# Mutating a minibinder against the TrmE N-terminal domain

The target, a bacterial GTP-binding protein TrmE N-terminal domain-containing protein: MNDLDTIASISTAIGMGAIGIIRVSGDRAIEIVDKIFKTSSKKTLIDMSTHTIHYGHIVDQNNEVIDEVLVMLMKAPRTFTREDVVEINCHGGIVPMELILMNIIKNGARIAERGEFTKRAFLNGRIDLSQVEAVMDIIEAKTELSLKQAIKSWN

The starting 65-residue minibinder: SEKEEVLKMINKILKAKLENLKQSLKDLKEKAKSEEEFEEYVAFFADQVQSAMDFASLAFKYIKQ

Predicted complex (target, then binder):
Amino acid sequence: MNDLDTIASISTAIGMGAIGIIRVSGDRAIEIVDKIFKTSSKKTLIDMSTHTIHYGHIVDQNNEVIDEVLVMLMKAPRTFTREDVVEINCHGGIVPMELILMNIIKNGARIAERGEFTKRAFLNGRIDLSQVEAVMDIIEAKTELSLKQAIKSWN
Amino acid sequence: SEKEEVLKMINKILKAKLENLKQSLKDLKEKAKSEEEFEEYVAFFADQVQSAMDFASLAFKYIKQ
């Protein structure tokens, strides 16, 4: 385990009205995001239950709000990388997303290489590349079903 | 209310993740020209799939509370 090996990346294309998605994985993922995430709760992310979504705001170093966000908290080892994973989902625009990423990097994360999250999953949990398309088709179908169920429940 | 705002954000994020999945799959099919490029595009697509599955699972849990 390497405490200098916490990675972060932007996981979405930026466009008009797009949602920004930033993922952080590693030993310091929760600590780093907790420093910049403000919520109405009195609990820190470290003290919150794993596999939960939290509403709040990301702030800059002057404590000024950058964006309104949903933070997904997923604690090791039951995660894709088998490390602590925090995902920040923001309203976006290229400027807020870049400011959030820069803030995370300043607090100790490294910018991930393309596909590095999946490469860590290979190192920790073995995924056979020859089977990837079949697995992805199944996952895509489940994702669409989950979307329909979420919209149906919302209405 | 906070719950109404969260539900609105969940809907937006699910739609964005689906669009990202579609685009990353299209990129894999159309832009990977070498074995190395293919592996990179597959890894990126797998990242997008996992992000969407994780979000959907946690969002569904939130909605059912």

Two binder helices lay across the site. The target offered a hydrophobic surface (Ile19, Ile21, Ile53, Tyr55, Leu70, Met72), polar partners such as Ser11, Glu87 and Asn89, and a helix bearing Thr118. All structures and binding outcomes here were computed, and none was measured experimentally. Each design mutated the current lead, initially the starting binder, and its mutations were carried forward only where stated.

## Design 1: Leu14Pro and Ala16Gln

In helix 1, Leu14 had no steady target contact, while Ala16 rested on target Ile19. The prediction was that Leu14Pro with Ala16Gln might make the binder less potent. No reliable pose emerged, plausibly because proline, lacking a backbone amide hydrogen, disrupted the helix.

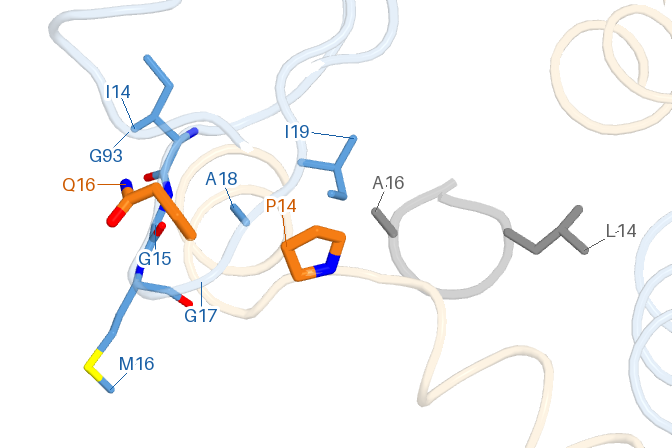
Leu14Pro and Ala16Gln laid onto the earlier pose near target Ile19, with old side chains gray, new ones orange and target residues blue. Only one of the repeated predictions is pictured each time, with dashes for its possible hydrogen bonds; the text goes by what most predictions agree on, which may be fewer bonds.

## Design 2: Ala43Asn, Gln50Val and Leu58His

Along helix 2, Ala43 met target Thr118, Gln50 touched target Phe80, and Leu58 nestled among target His51, Thr52, Ile53 and Met72. For predicted binding, this trio was unfavorable. The binder could not be placed confidently, so crowding at position 43 and lost hydrophobic packing at 58 remained guesses.

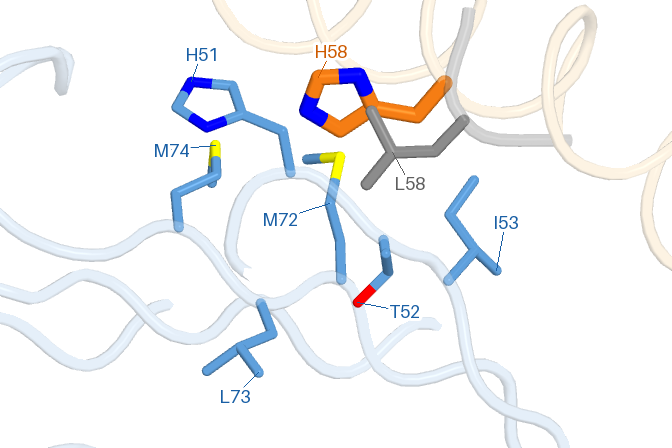
Leu58His beside target His51, Ile53 and Met72.

## Design 3: Lys12Leu, Phe44Asn and Ala46Ile

Lys12 lay against target Ile19, while Phe44 and Ala46 in helix 2 had no stable partners. The modeled complex suggested much tighter binding, and this became the current lead.

Leu12 kept target Ile19, Asn44 met target Arg114, and Ile46 reached target Thr118 and Val135. The pose shifted, bringing binder Leu28 and Phe38 onto target Ile139 and Met136, respectively. Wider hydrophobic coverage probably helped, though no mutation was tested alone.

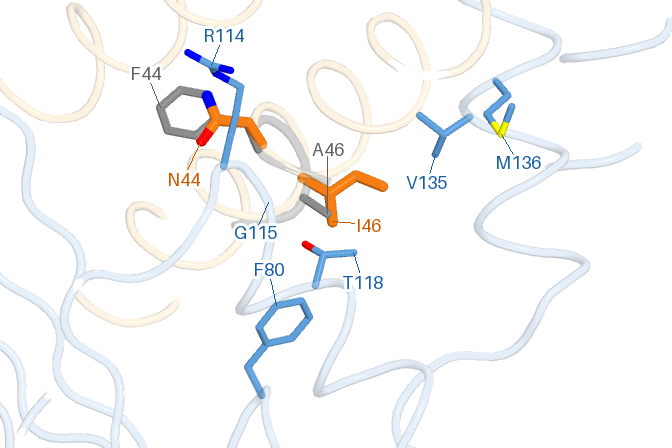
Ala46Ile and Phe44Asn near target Arg114, Thr118 and Val135.

## Design 4: Ala16Leu and Asp54Pro

Ala16 touched target Ile19, and Asp54 touched target Met74. With these mutations, predicted affinity worsened sharply. Leu16 added target Ala18 and Pro54 met target Met72, but the binder moved, losing its Leu28 and Phe38 packing. Proline likely distorted helix 2.

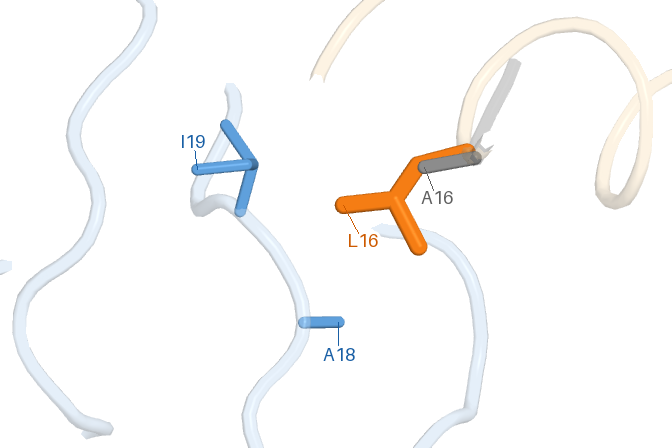
Ala16Leu near target Ala18 and Ile19, with the old binder laid onto the new pose.

## Design 5: Leu12Lys and Glu40Ala

Leu12 sat on target Ile19, while Glu40 grazed target Arg114 and Gly115. The mutations were expected to leave the binder about equally potent, and were not kept. Both new residues only brushed those partners, suggesting that Leu12 had not been the main source of the earlier gain.

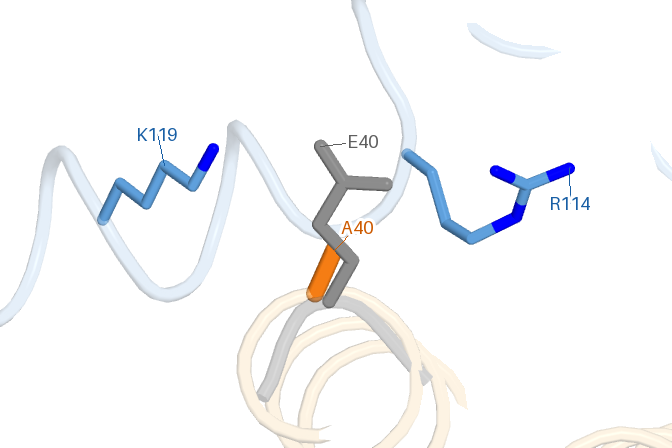
Glu40Ala near target Arg114 and Lys119.

## Design 6: Val6Ile and Leu58Phe

Val6 contacted target Tyr55 and Leu70, and Leu58 occupied the patch around target Ile53 and Met72. Enlarging both was strongly unfavorable for computed binding. Ile6 kept its partners, Phe58 traded target Thr52 for Met74, and binder Val42, Asn44 and Asp47 lost contacts. The added bulk may have unseated helix 2.

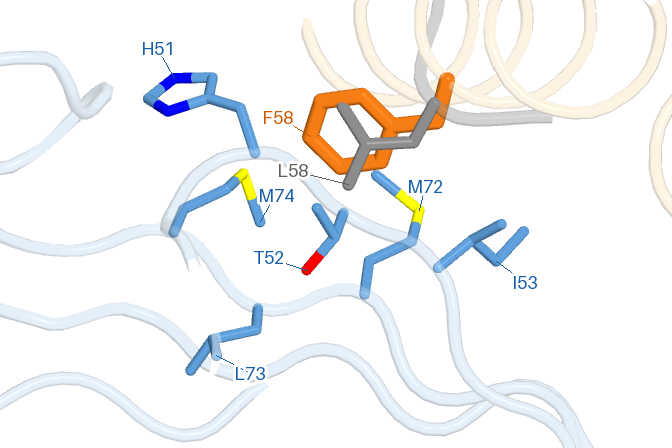
Leu58Phe among target His51, Ile53, Met72 and Met74.

## Design 7: Lys17Glu, Phe38Trp and Ile46Gly

Lys17 formed a salt bridge with target Glu87, Phe38 covered target Met136 and Ile139, and Ile46 met target Thr118 and Val135. Modeling suggested that the mutations loosened binding. In a shifted pose, Glu17 faced a like charge, Trp38 found no steady partner, and Gly46 scarcely reached the target. Any of these could have contributed.

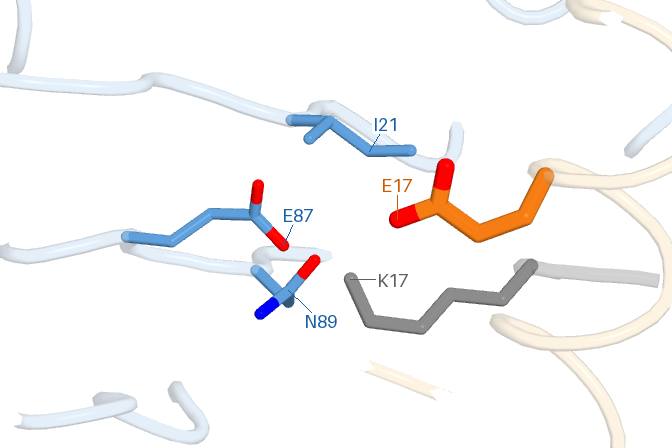
Lys17Glu near target Ile21, Glu87 and Asn89.

## Design 8: Lys17Arg and Ser51Asp

Lys17 and Ser51 shared target Glu87, through a salt bridge and a hydrogen bond respectively. Predicted affinity fell steeply with this pair of mutations. Arg17 preserved the bridge, while Asp51 paired with target Arg23 but put negative charge beside Glu87. That repulsion may have outweighed the new attraction.

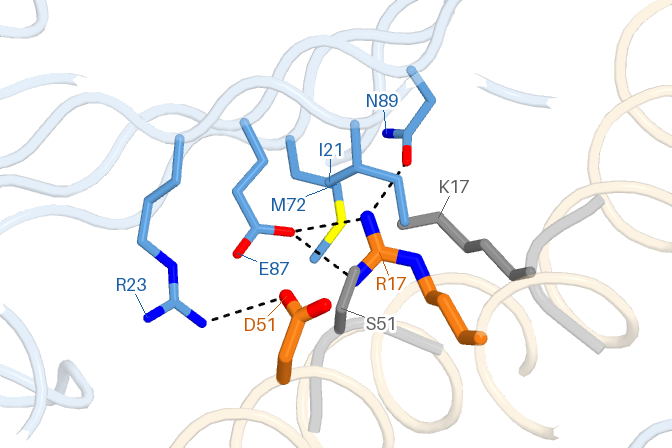
Lys17Arg and Ser51Asp around target Arg23 and Glu87.

## Design 9: Leu12Ile, Ile46Met and Ala59Ser

Leu12 touched target Ile19, Ile46 pressed against target Thr118 and Val135, and Ala59 skimmed target Ile53. The mutations were predicted to make the binder far less potent. Positions 12 and 59 kept their contacts, but Met46 switched to target Val132 and Trp154. Flexible methionine perhaps fitted less snugly than branched isoleucine.

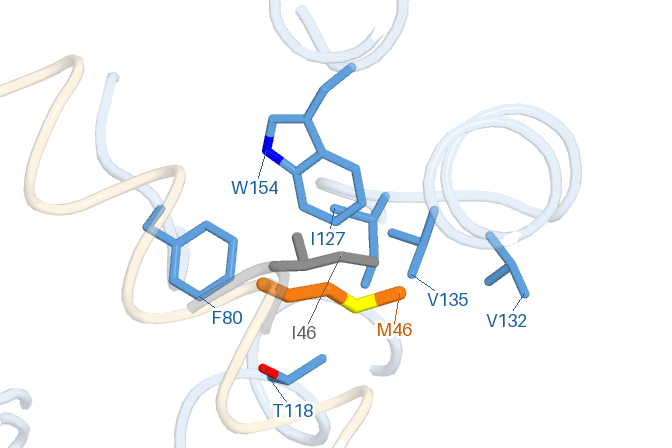
Ile46Met among target Thr118, Val132, Val135 and Trp154.

## Design 10: Ile10Phe and Gln48Glu

Ile10 in helix 1 only just reached target Leu70, as Gln48 in helix 2 did target Ser11. The pair was favorable for predicted binding, and both mutations joined the current lead.

Phe10 lay against target Ile53 and Leu70, and Glu48 hydrogen-bonded to target Ser11. The ring plausibly filled spare hydrophobic space while the carboxylate offered a stronger acceptor, but their contributions were not separated.

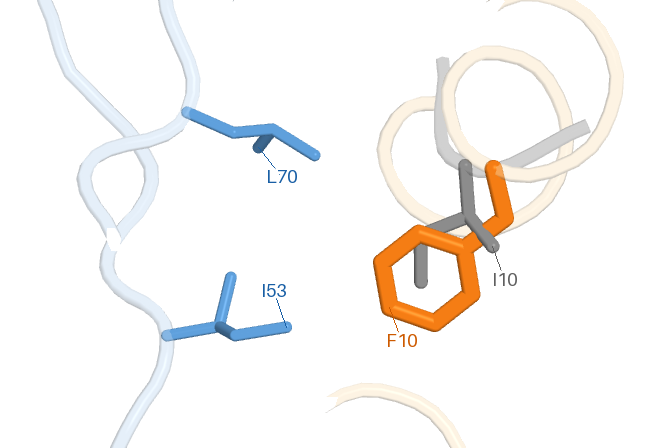
Ile10Phe beside target Ile53 and Leu70.

## Design 11: Asp27Glu and Leu58Val

Asp27 had no consistent partner, whereas Leu58 touched target His51, Thr52, Ile53, Met72 and Met74. The modeled complex suggested essentially unchanged binding, so the current lead stayed. Glu27 formed a salt bridge with target Arg114, and Val58 gave up only Met74. These effects were perhaps small or offsetting.

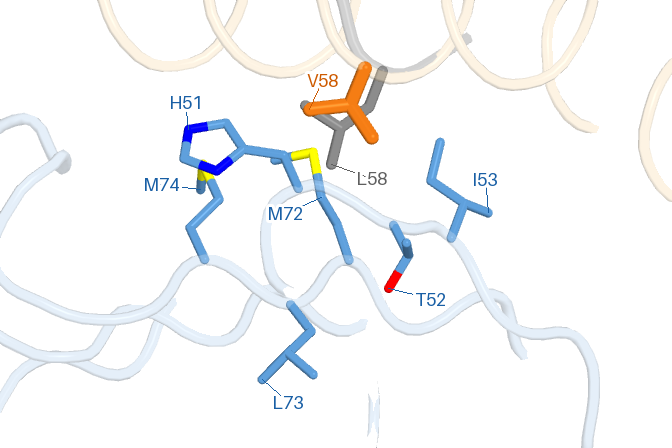
Leu58Val near target Ile53, Met72 and Met74.

## Design 12: Val6Trp, Gln50Val and Ser51Asp

Val6 met target Tyr55 and Leu70, Gln50 met target Phe80, and Ser51 hydrogen-bonded to target Glu87. Computed affinity worsened greatly. Trp6 added target Ile53 and Val50 retained its partner, but Asp51 again sat near Glu87. Repulsion became a recurring suspect, although tryptophan's bulk could also have mattered.

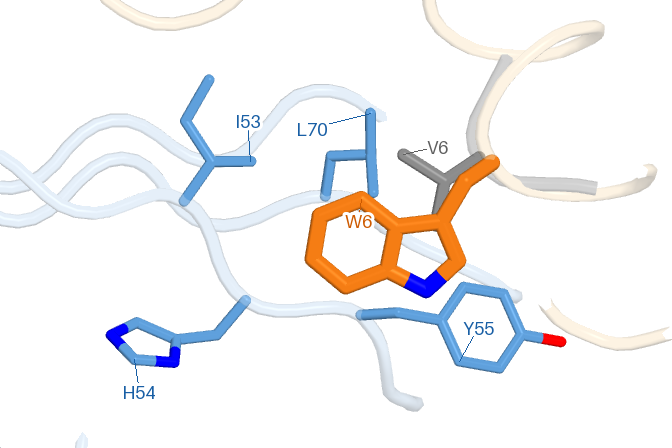
Val6Trp near target Ile53, Tyr55 and Leu70.

## Design 13: Ile13Thr and Ser51Ala

Ile13 contacted target Ile19, Leu70 and Asn89, while Ser51 engaged target Arg23 and Glu87. The mutant was expected to be about as potent as the current lead, and was not adopted. Thr13 lost target Leu70, and Ala51 lost the bond to Glu87. That bond seemed dispensable, though new packing by binder Glu5 and Met9 may have compensated.

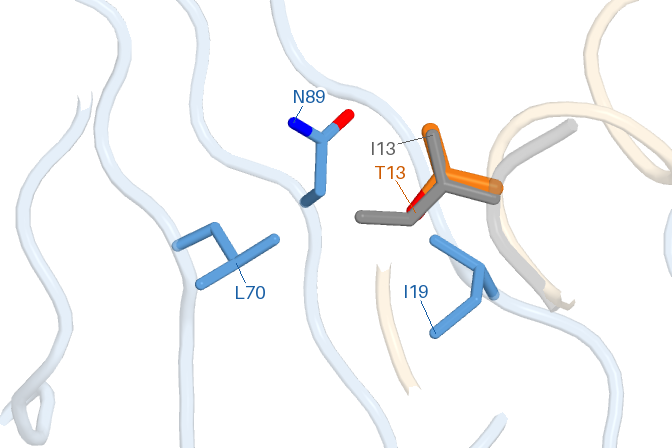
Ile13Thr among target Ile19, Leu70 and Asn89.

## Design 14: Leu58Val and Tyr62Trp

Leu58 sat in its patch around target Ile53, a residue that Tyr62 merely brushed. The mutations had no appreciable effect on predicted binding and were left behind. Val58 again lost target Met74, and Trp62 remained peripheral. A smaller aliphatic residue apparently sufficed at 58.

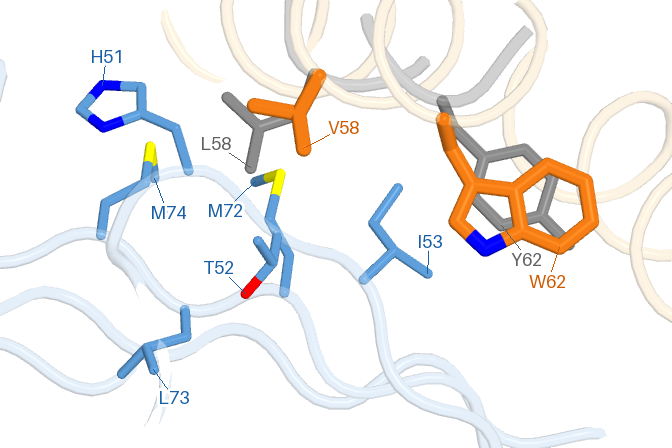
Leu58Val and Tyr62Trp near target His51, Ile53 and Met72.

## Design 15: Glu40Ser, Glu48Asp and Lys61Arg

Glu40 formed a salt bridge with target Arg114, while Glu48 and Lys61 hydrogen-bonded to target Ser11 and the His51 backbone, respectively. Modeling suggested little change in binding, and the current lead remained. Ser40 hydrogen-bonded to target Arg114, Asp48 grazed target Thr12, and Arg61 leaned on target His51. None of the original bonds appeared essential.

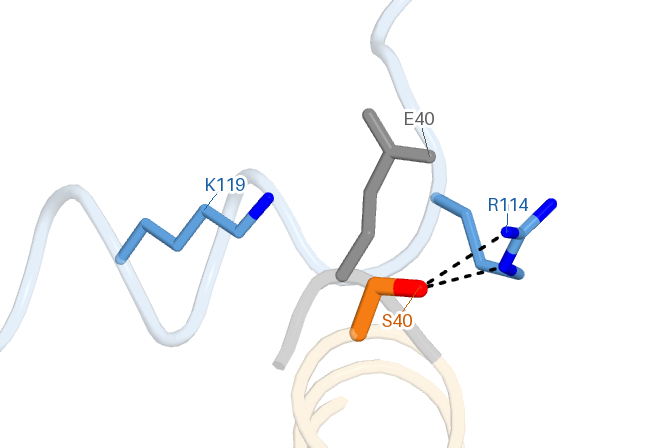
Glu40Ser beside target Arg114 and Lys119.

## Design 16: Leu28Phe, Glu48Gln and Ser51Asn

Leu28 rested on target Ile139, Glu48 bonded to target Ser11, and Ser51 met target Arg23 and Glu87. Predicted affinity declined with these mutations. Asn51 still bonded to Glu87, but the pose shifted, and neither Phe28 nor Gln48 held a steady contact. Larger side chains at 28 and 51 may have disturbed the fit.

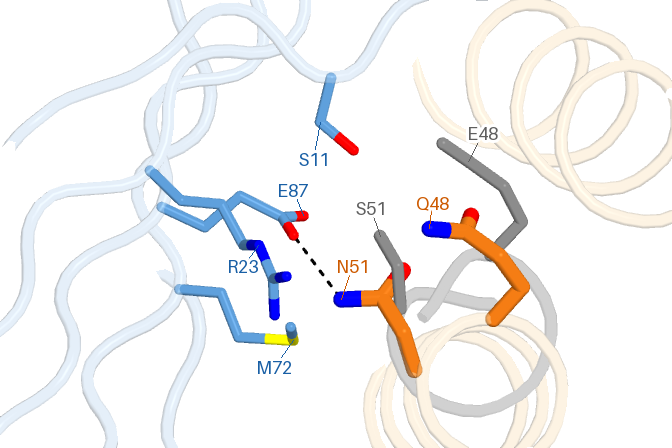
Ser51Asn and Glu48Gln near target Ser11, Arg23 and Glu87.

## Design 17: Leu12Val, Met53Leu and Tyr62Trp

Leu12 lay on target Ile19, while Met53 and Tyr62 lightly touched target Trp154 and Ile53, respectively. The prediction pointed to a less potent binder. Val12 kept its partner, Leu53 disengaged, and Trp62 settled onto target Ile53. Binder Ile13 lost target Ile19 and binder Glu48 lost its hydrogen bond, but the contacts singled out no responsible mutation.

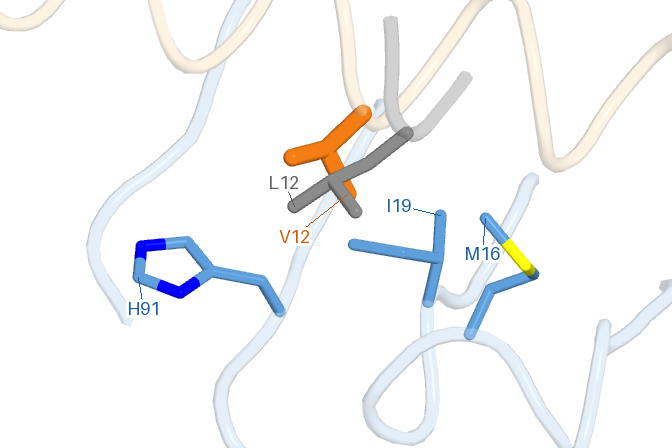
Leu12Val near target Met16, Ile19 and His91.

## Design 18: Leu25Phe and Glu40Arg

Leu25 contacted target Ile139, and Glu40 paired with target Arg114. For modeled binding, the combination was unfavorable. Phe25 hardly reached Ile139, and Arg40 lay against Arg114 without the salt bridge. Poorer packing and adjacent positive charges were both plausible causes.

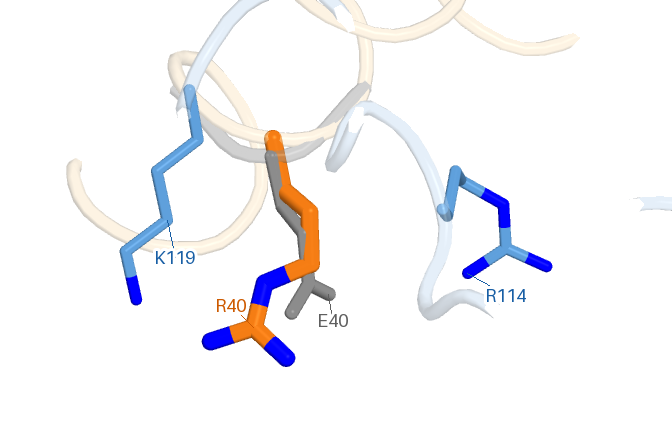
Glu40Arg beside target Arg114 and Lys119.

## What the target wanted from a binder

Design 10 was the best overall, with far better predicted binding than the start and a confidently modeled interface. It carried Ile10Phe, Lys12Leu, Phe44Asn, Ala46Ile and Gln48Glu.

Its sequence: SEKEEVLKMFNLILKAKLENLKQSLKDLKEKAKSEEEFEEYVANFIDEVQSAMDFASLAFKYIKQ

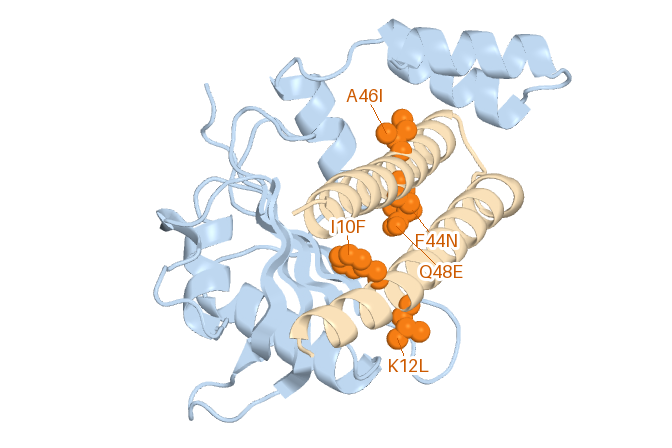
The whole final complex, with the target pale blue, the binder pale orange and side chains that differ from the start as orange spheres.

The predictions favored hydrophobic coverage of two regions. Binder Val6, Phe10, Ile13, Phe55 and Leu58 covered the strands around target Ile53, Leu70 and Met72, with valine tolerated at 58. Binder Ile46 met target Phe80, Thr118, Val135 and Trp154, while binder Leu25, Leu28 and Phe38 extended the interface onto target Met136 and Ile139.

Among polar positions, the favored designs kept a positive Lys17 opposite target Glu87, a small neutral serine or alanine at binder position 51, and binder Asp47 bonded to target Thr118. Binder positions 12, 40, 48 and 61 accepted some variation.

The predictions argued against helix prolines, negative charge near target Glu87, arginine facing target Arg114, glycine or methionine at binder position 46, and extra bulk at binder positions 6, 25, 28 and 58. Because mutations always came in groups, each of these preferences remained an inference.